Researcher: The target is Bacillus subtilis sporulation initiation phosphotransferase F: MMNEKILIVDDQYGIRILLNEVFNKEGYQTFQAANGLQALDIVTKERPDLVLLDMKIPGMDGIEILKRMKVIDENIRVIIMTAYGELDMIQESKELGALTHFAKPFDIDEIRDAVKKYLPLKSN

The starting antibody Fv is: VH: QVQLVQSGAEVKKPGASVKVSCKAFGYTFTVGAMHWVRQAPGQGLEWVGWINGLFGVTNYAQKFQGRVTMTRDTSISTAYMELSRLRSDDTAVYYCARFLQTDEPKYIWGQGTMVTVSS VL: DIQMTQSPSSVSASVGDRVTIACRASESRRLYFNWYQQRPGKAPQLLIYAASNLASGVPSRFSGSGSGTDFTLTINSLQPEDFATYYCQQTEGNVWTFGGGTKLEIK

Here is the predicted structure of the unmutated complex.
């Protein structure tokens, strides 16, 4: 019996741990990546159902990572996290198949509700 | 509106090749992958493979390895599937199709291209 | 590769009948599971996605269920327009696998 898989991609340790604990408590199987290379490796090996992708990781092109994830698995659901006012990046991500976005700082309840909407847990 | 329009029917002899085109309208062609699926008369659906529009990366079903080549031309939003060394059991309708991940998943199919292989 | 076994291969039924079609995957892996309806001479159309969700515009007499390796499509109170061929599909990564199809014929 498989649990739904979430990959959290954020260079900020505190954010990764917070989101990991929230979704692990909800019953998701969770994975963490601090950068794009780690994220693509986990996507290849674990095939997560949903990715929470920080677009503002230093040294990483978030749009490029999104493109590469879709080459690996077109079914991956992606929610992006951005800085406030990044309208062009949000639009480009949406064209690449991102489901929705959240500006930092985010409301944890809103992200939890979005994840439940796009990746509802199934009965074990 | 999103639409996939395929090239017309083809009649080929055994041993020949066929190249089917699929032109995309109403979305950014480079987003995602184009799949090819065939259906022999009276038979089921059979996945042939896919090509990513942006990078041109391909993956073919094992049955077609060595006989199928998928390409694309991003400048005219068109994907191609070429099948070589045709046999009579390659007679089928060939579809292009794509998956669009939105709030609700969408599968967009071309109208199909009949390829007939006969001596 | 995942094999998909769909049964029955054909069924005869009358308007108003209830029909159940089954599909079994050879492995219990993470699967994105769909059902399609195909009318003669037409491309397939999505009915059910993610095992149990109705696509927009699909009548509520259609329902999908199942998990793991075993999935079903149920049509309650058949209508004349429901006589078609039905396919299950799973996707893993960018690979699509179809069941063999079920032809639903009017009795």
């Amino acid at each position: 019996m498989m649990n739904e898989k979430i990959l959290i991609v954020d260079d900020q340790y505190g954010i990764r741990i917070l989101l990991n604990e929230v979704f692990n408590k909800e019953g998701y199987q969770t994975f963490q990546a601090a950068n794009g290379l780690q994220a693509l490796d986990i996507v290849t090996k674990e095939r997560p159902d949903l990715v929470l992708l920080d677009m503002k990781i230093p040294g990483m092109d978030g749009i490029e990572i999104l493109k590469r994830m879709k080459v690996i698995d077109e079914n991956i659901r992606v929610i992006i996290m951005t800085a406030y006012g990044e309208l062009d990046m949000i639009q480009e991500s949406k064209e690449l198949g991102a489901l929705t976005h959240f500006a930092k700082p985010f409301d944890i309840d809103e992200i939890r509700d979005a994840v439940k909407k796009y990746l509802p847990l199934k009965s074990n | 509106q999103v639409q996939l329009v395929q090239s017309g029917a083809e009649v080929k002899k055994p041993g020949a090749s066929v190249k089917v085109s699929c032109k995309a309208f109403g979305y950014t062609f480079t987003v995602g992958a184009m799949h090819w699926v065939r259906q022999a008369p009276g038979q089921g659906l059979e996945w042939v493979g896919w090509i990513n529009g942006l990078f041109g990366v391909t993956n073919y079903a094992q049955k077609f390895q060595g006989r199928v080549t998928m390409t694309r031309d991003t400048s005219i939003s068109t994907a191609y599937m070429e099948l070589s060394r045709l046999r009579s059991d390659d007679t089928a309708v060939y579809y292009c199709a794509r998956f669009l991940q939105t709030d609700e998943p969408k599968y967009i199919w071309g109208q199909g291209t009949m390829v007939t292989v006969s001596s | 590769d995942i094999q998909m076994t769909q049964s029955p291969s054909s069924v005869s039924a009358s308007v108003g009948d209830r029909v159940t079609i089954a599909c079994r995957a050879s492995e219990s892996r993470r699967l994105y599971f769909n059902w399609y309806q195909q009318r003669p001479g037409k491309a397939p159309q999505l009915l059910i996605y993610a095992a149990s969700n109705l696509a927009s515009g699909v009548p509520s007499r259609f329902s999908g269920s199942g998990s793991g390796t075993d999935f079903t499509l149920t049509i309650n109170s058949l209508q004349p327009e429901d006589f078609a061929t039905y396919y299950c599909q799973q996707t893993e990564g960018n690979v699509w696998t179809f069941g063999g199809g079920t032809k639903l014929e009017i009795k």

Where do they meet?

Modeller: With each chain numbered sequentially, H: and L: mark the antibody's heavy and light chains, and target residues have no prefix. Both chains converge on loop residues E74 and N75. The heavy chain also covers helical K67, V71, E95 and L96, while the light chain reaches R47 and D49. All structures here are computer models, and every binding effect is predicted from them rather than measured.

Researcher: Does a candidate with H:Q101N, H:T102W and L:N94T bind less well than the start?

Modeller: Yes, it is predicted to bind less well. In CDR-H3, H:N101 trades packing against L99 for hydrogen bonds to K70 and the E74 and I76 backbone, while H:W102 only grazes the target. In CDR-L3, L:T94 loses the asparagine's bonds to the V71 and E74 backbone. That loss may matter, but no mutation can be blamed alone.

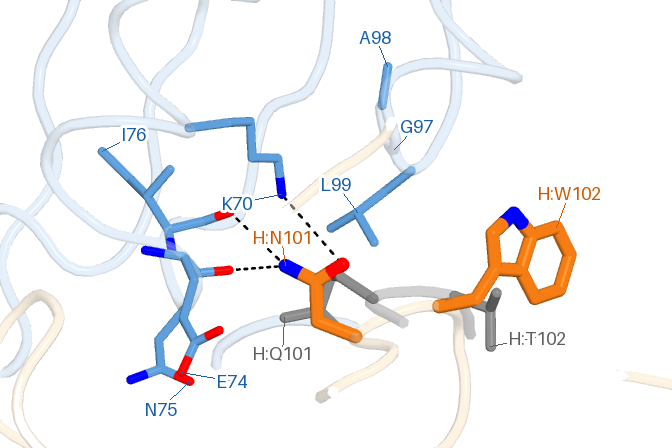
H:Q101N and H:T102W near K70, E74 and L99, with old side chains gray, new ones orange and target residues blue. These views use one predicted model apiece and draw its polar contacts as dashes; some don't hold up in repeat predictions, and the text doesn't count them.

Researcher: Is H:Q101V likely to harm binding?

Modeller: Yes, it is predicted to be harmful. Valine rests against N75, whereas glutamine lies against L99. A short side chain branching next to the backbone may fit this loop poorly.

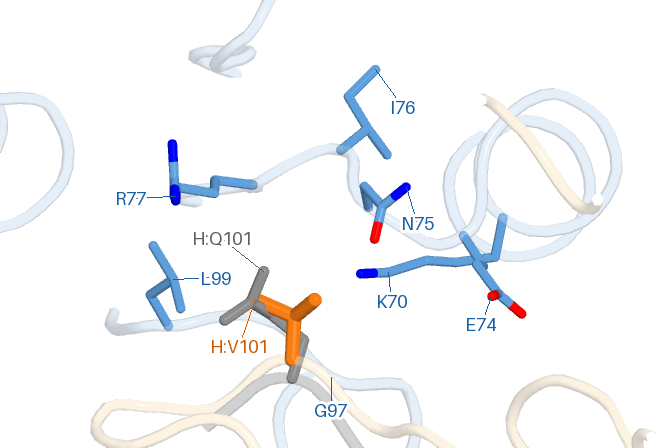
H:Q101V beside N75, R77 and L99.

Researcher: How would binding shift with H:V31K?

Modeller: It is expected to weaken. This CDR-H1 valine sits against E95 and L96. Lysine keeps L96 and forms a salt bridge with E95, but H:L54 and H:F55 lose contact with K67. The new charge pair may not repay the disturbed packing.

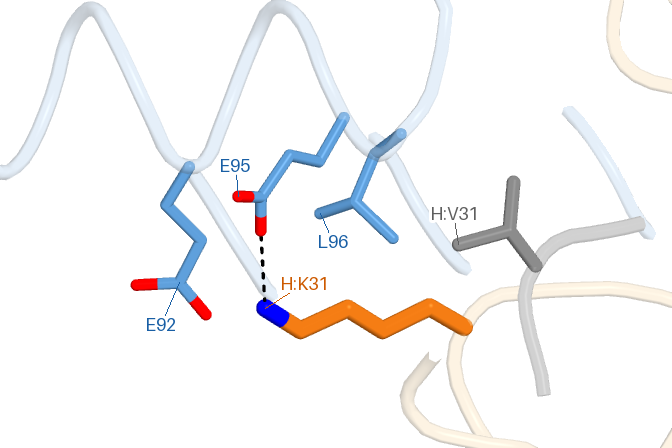
H:V31K near E92, E95 and L96.

Researcher: Could H:A33S, H:Q101L and H:D103E together cost the binder some grip?

Modeller: No, the predicted grip tightens, and this becomes the incumbent. In CDR-H1, the H:S33 hydroxyl hydrogen-bonds to E74, which alanine hardly reaches. H:L101 leaves L99 for N75 and R77, and its backbone bonds to K70. The longer H:E103 keeps the hydrogen bond to Y118 and adds packing there. Any of these could contribute.

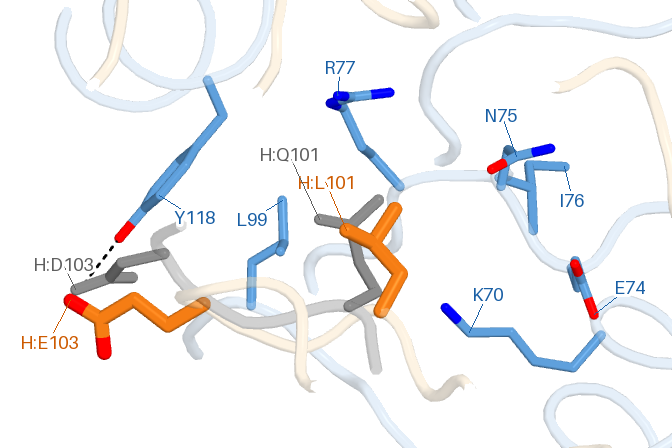
H:Q101L and H:D103E with K70, N75, R77 and Y118.

Researcher: Does adding H:T102W, H:E103V and L:G93A make it bind less well?

Modeller: Yes, far less well in the prediction, and the pose shifts. H:W102 gains contacts with N75, R77 and L99, but H:V103 abandons Y118 for G97, and L:A93 loses the glycine's backbone bonds to E74 and N75. The added bulk seems a poor exchange for those hydrogen bonds, though the effects cannot be separated.

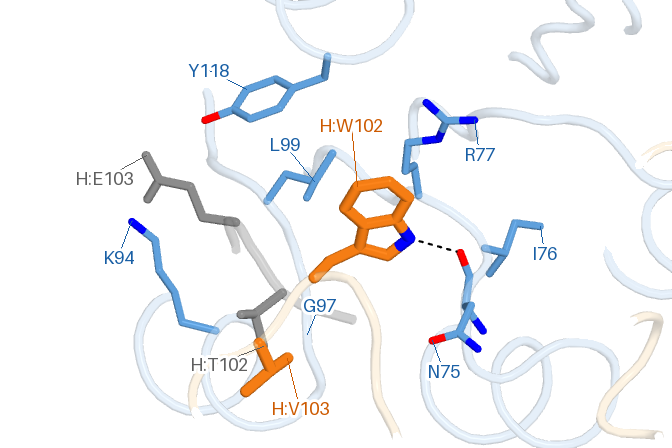
H:T102W and H:E103V among N75, R77, G97, L99 and Y118.

Researcher: Is H:V31R likely to be harmful?

Modeller: Yes, the model suggests so. Arginine keeps L96 and forms salt bridges with E92 and E95, yet the bonds from H:S33 to E74 and H:L101 to K70 disappear. As with lysine, accommodating a long, positive side chain appears to unsettle contacts elsewhere.

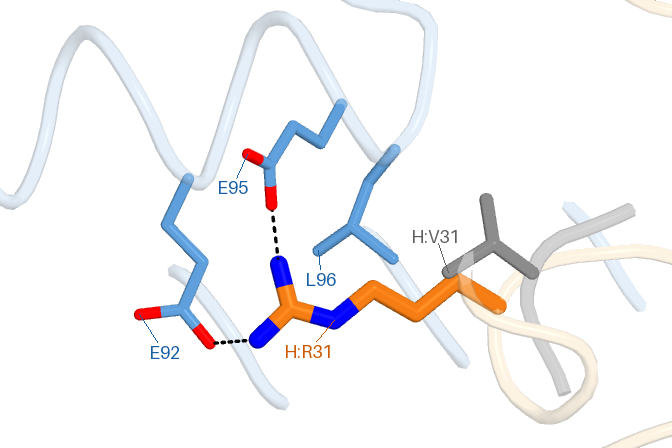
H:V31R near E92, E95 and L96.

Researcher: How would binding change with L:G93K?

Modeller: It is predicted to stay about level, so glycine remains. Lysine keeps the backbone bond to N75 and lies along R47 and D73. Losing the backbone bond to E74 and bringing positive charge near R47 may offset that packing.

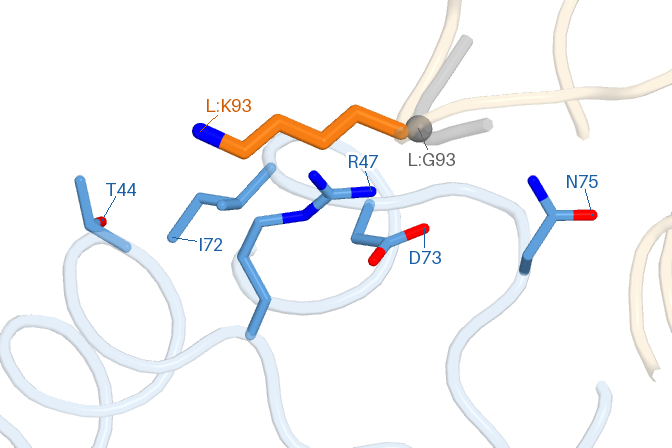
L:G93K beside R47, D73 and N75.

Researcher: Could H:T102S loosen the grip?

Modeller: No, the modelled grip tightens slightly, and serine is kept. Threonine only brushes K94, G97 and L99, whereas serine settles against G97. Removing a methyl group plausibly lets CDR-H3 sit closer to this target loop.

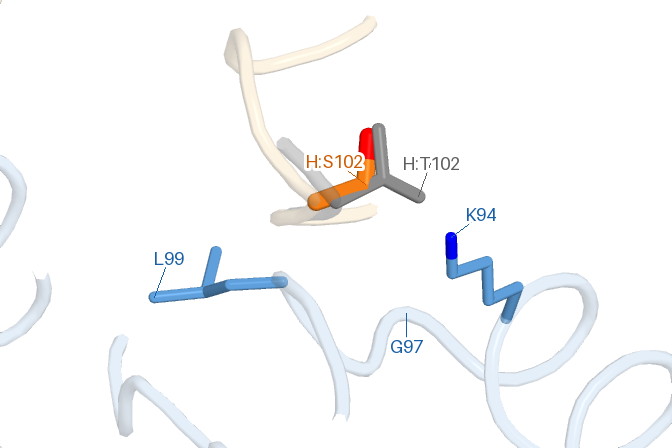
H:T102S near K94, G97 and L99.

Researcher: Does the L:R30Q candidate bind less well than the incumbent?

Modeller: No, about as well by prediction, and it is not adopted. This CDR-L1 arginine bonds to the P120 backbone, while glutamine merely skims K122. New packing of H:F99 against N75 and L:L31 against D49 may compensate.

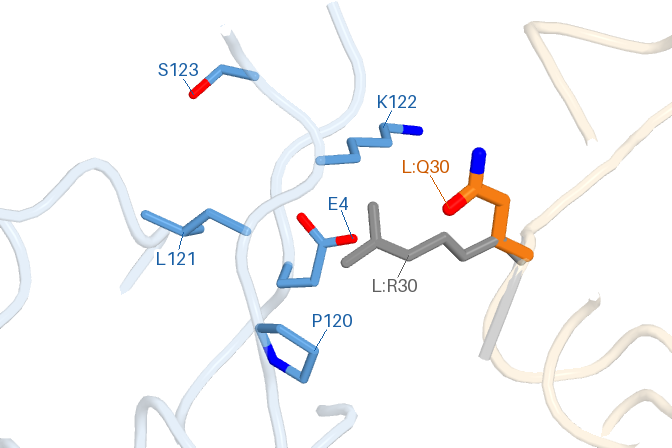
L:R30Q near E4, P120 and K122.

Researcher: Is H:F55Y likely to hurt binding?

Modeller: No, a slight benefit is predicted, and it joins the incumbent. The CDR-H2 ring still lies across K67, R68 and V71, and its new hydroxyl hydrogen-bonds to E64. Tyrosine seems to suit a helix that offers a carboxylate at the edge of its packing surface.

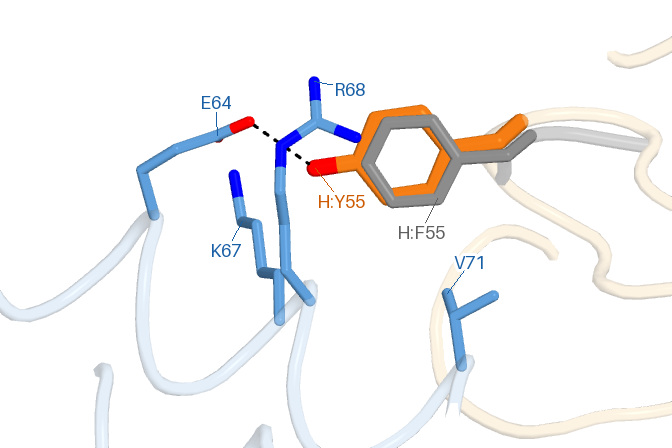
H:F55Y with E64, K67, R68 and V71.

Researcher: How would binding respond to L:N53D?

Modeller: No real shift is expected, so asparagine stays. Neither residue makes a lasting target contact from this CDR-L2 position. Elsewhere, H:E103 loses its bonds to K117 and Y118 while L:L31 gains packing, with no evident net effect.

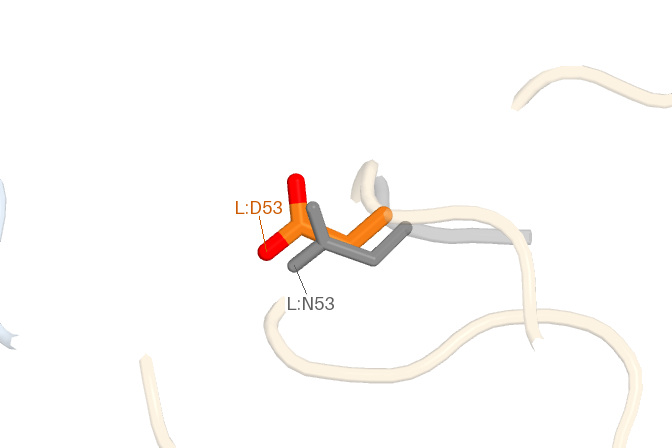
L:N53D, with no target residue near enough to draw.

Researcher: Could H:L101N cost some grip?

Modeller: No, the computed grip is much as before, and leucine is retained. Asparagine preserves the backbone bond to K70 and the packing against N75, and swaps R77 contact for a bond to the N75 backbone. The two side chains branch alike, so shape may matter more than polarity here.

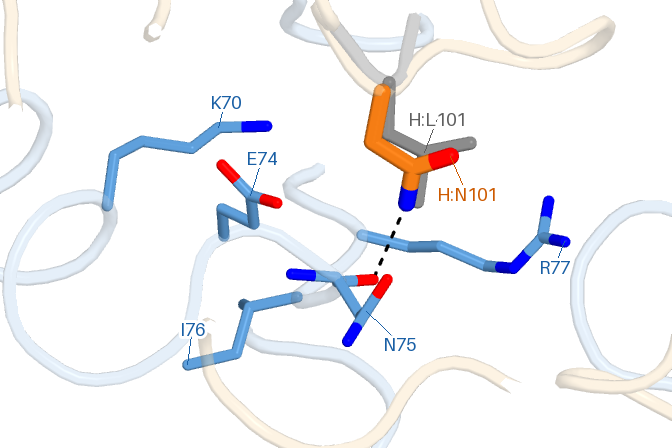
H:L101N beside K70, N75 and R77.

Researcher: Does the L:R30I candidate bind less well?

Modeller: Yes, predicted binding is far weaker. In the current incumbent, the arginine forms a salt bridge with E4, bonds to the P120 backbone and lies against K122 despite their like charges. Isoleucine holds none of these, and several heavy-chain contacts lapse too. Since glutamine is tolerated in the earlier candidate, the cause may be lost reach and polarity more than lost charge.

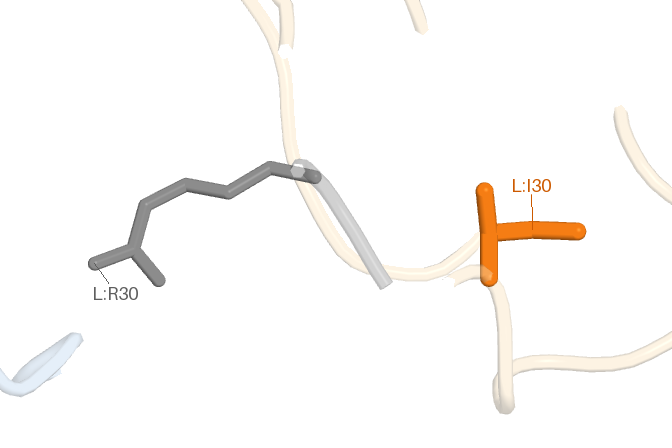
L:R30I, with the old binder overlaid on the new pose and no target residue near enough to draw.

Researcher: Are H:V57W, H:F99Y and L:Y32Q likely to be harmful together?

Modeller: Yes, they are predicted to be very harmful. H:W57 contacts V71 just as valine does, and H:Y99 keeps E74 while adding a bond to N75. In CDR-L1, L:Q32 replaces an aromatic ring and bonds to R77 instead of D49. H:Y55 also loses K67. Crowding or the lost D49 bond could be responsible, but neither is isolated.

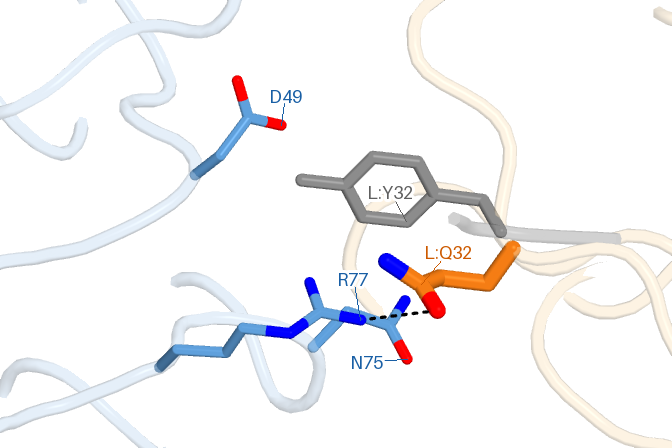
L:Y32Q with D49, N75 and R77.

Researcher: How would binding shift with H:F99K, H:L100I and L:R30S?

Modeller: The prediction is that it weakens. H:K99 bonds to N75 but gives up the ring's packing against E74, and H:I100 loses an already faint contact. L:S30 bonds to S123 in place of arginine's contacts with E4, P120 and K122. The bonds from H:S33 to E74 and H:L101 to K70 also go, so the cost may be shared.

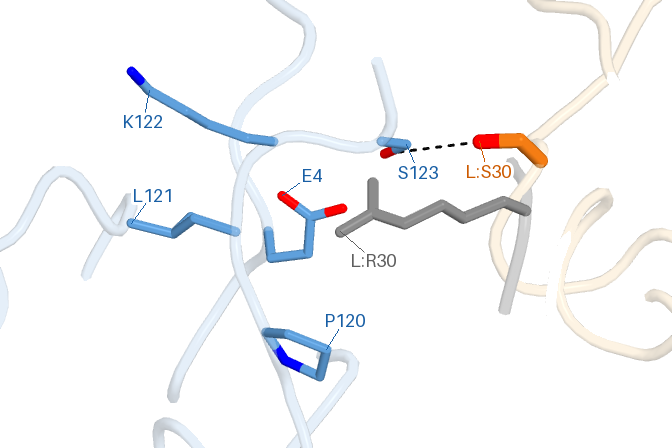
L:R30S near E4, P120, K122 and S123.

Researcher: Could H:N52Y cost the binder some of its hold?

Modeller: Yes, the modelled hold loosens greatly. Both residues contact V71 from CDR-H2, but with tyrosine, H:H35 loses its packing against E74, H:W50 its bond to E74, and H:Y55 its contact with K67. The large ring probably displaces its neighbours.

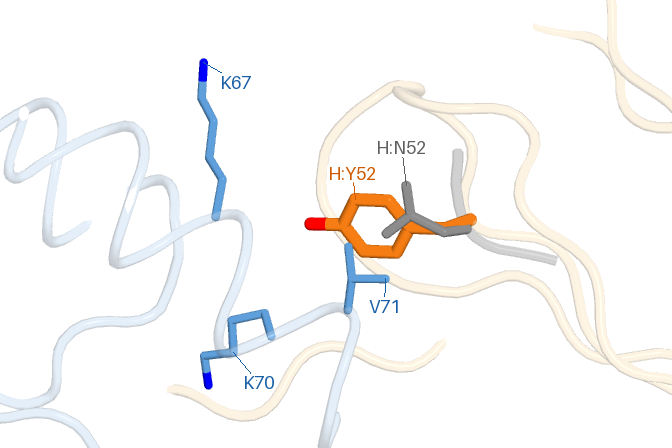
H:N52Y beside K67, K70 and V71.

Researcher: Does the H:S102T candidate bind less well than the incumbent?

Modeller: Yes, less well in the model. Restoring the methyl group reduces the G97 packing to a glancing touch, and H:L101 loses R77. This supports the inference that the smaller serine fits better.

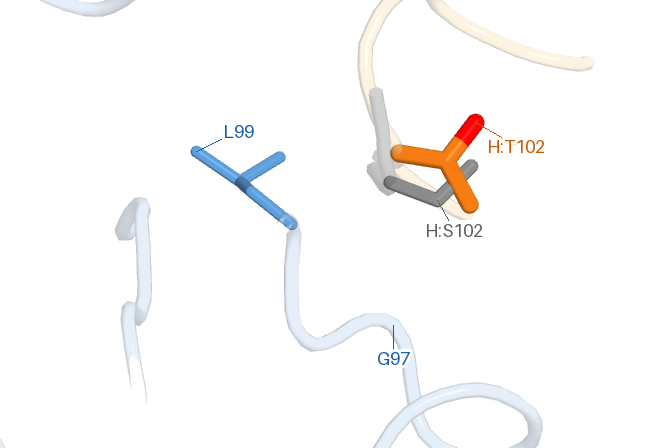
H:S102T near G97 and L99.

Researcher: Is H:G53P likely to damage binding?

Modeller: No, it is predicted to help, and proline is carried forward. The contacts don't explain this: neither residue steadily touches the target, and H:W50 loses its E74 bond and H:L101 its R77 contact. Proline restricts the backbone and may steady CDR-H2, but that is conjecture.

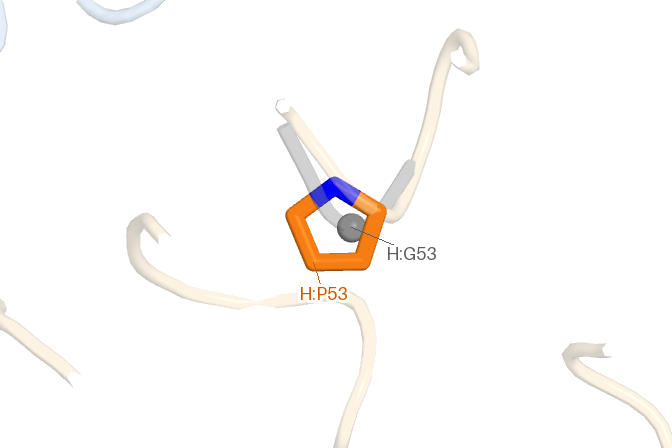
H:G53P, with no target residue close enough to show.

Researcher: How would binding move with L:G93H?

Modeller: It is expected to stay about the same, so glycine remains. Histidine keeps the backbone bond to N75, lies against R47 and D73, and hydrogen-bonds to R47. As with lysine, the backbone bond to E74 is lost, perhaps cancelling the gain.

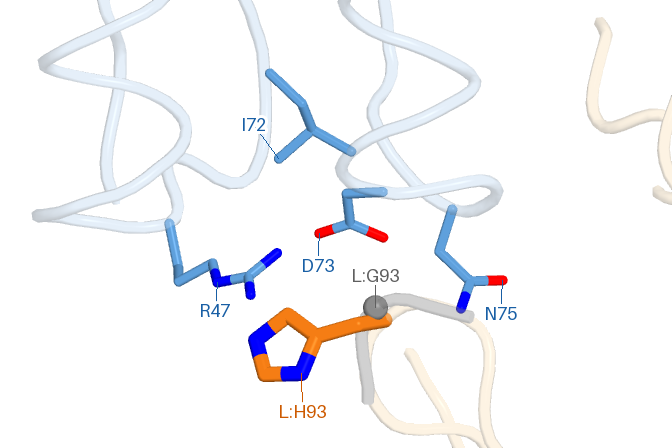
L:G93H beside R47, D73 and N75.

Researcher: Which design comes out best overall?

Modeller: The one carrying H:A33S, H:G53P, H:F55Y, H:Q101L, H:T102S and H:D103E, with the light chain unchanged. It is predicted to bind far better than the start, and its interface is modelled with confidence.

Its sequence is: VH: QVQLVQSGAEVKKPGASVKVSCKAFGYTFTVGSMHWVRQAPGQGLEWVGWINPLYGVTNYAQKFQGRVTMTRDTSISTAYMELSRLRSDDTAVYYCARFLLSEEPKYIWGQGTMVTVSS VL: DIQMTQSPSSVSASVGDRVTIACRASESRRLYFNWYQQRPGKAPQLLIYAASNLASGVPSRFSGSGSGTDFTLTINSLQPEDFATYYCQQTEGNVWTFGGGTKLEIK

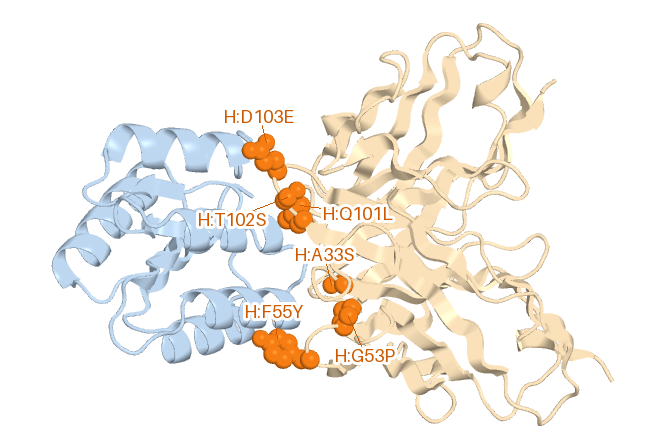
The whole final complex, with the target pale blue, the binder pale orange and side chains that differ from the start as orange spheres.

Researcher: What does this target want from a binder?

Modeller: The predictions favor surrounding E74 and N75 with hydrogen bonds and aromatic rings. H:S33, H:H35 and L:W96 bond to E74, L:T91 bonds to N75, and the L:G93 backbone bonds to both. H:F99 covers the pair, while L:Y32 rests against N75 and bonds to D49 and R77.

Around V71, they favor CDR-H2 packing, with a compact H:N52, proline at H:53 and a tyrosine at H:55 that reaches E64. In CDR-H3, they favor leucine or asparagine at H:101 with its backbone bonded to K70, a small serine at H:102, and glutamate at H:103 against Y118, although that glutamate's effect is never isolated. A long polar side chain appears to suit L:30.

They argue against long positive residues at H:31, a bulky ring at H:52, valine at H:101 and isoleucine at L:30. A new salt bridge or hydrogen bond looks most promising when the surrounding contacts survive it.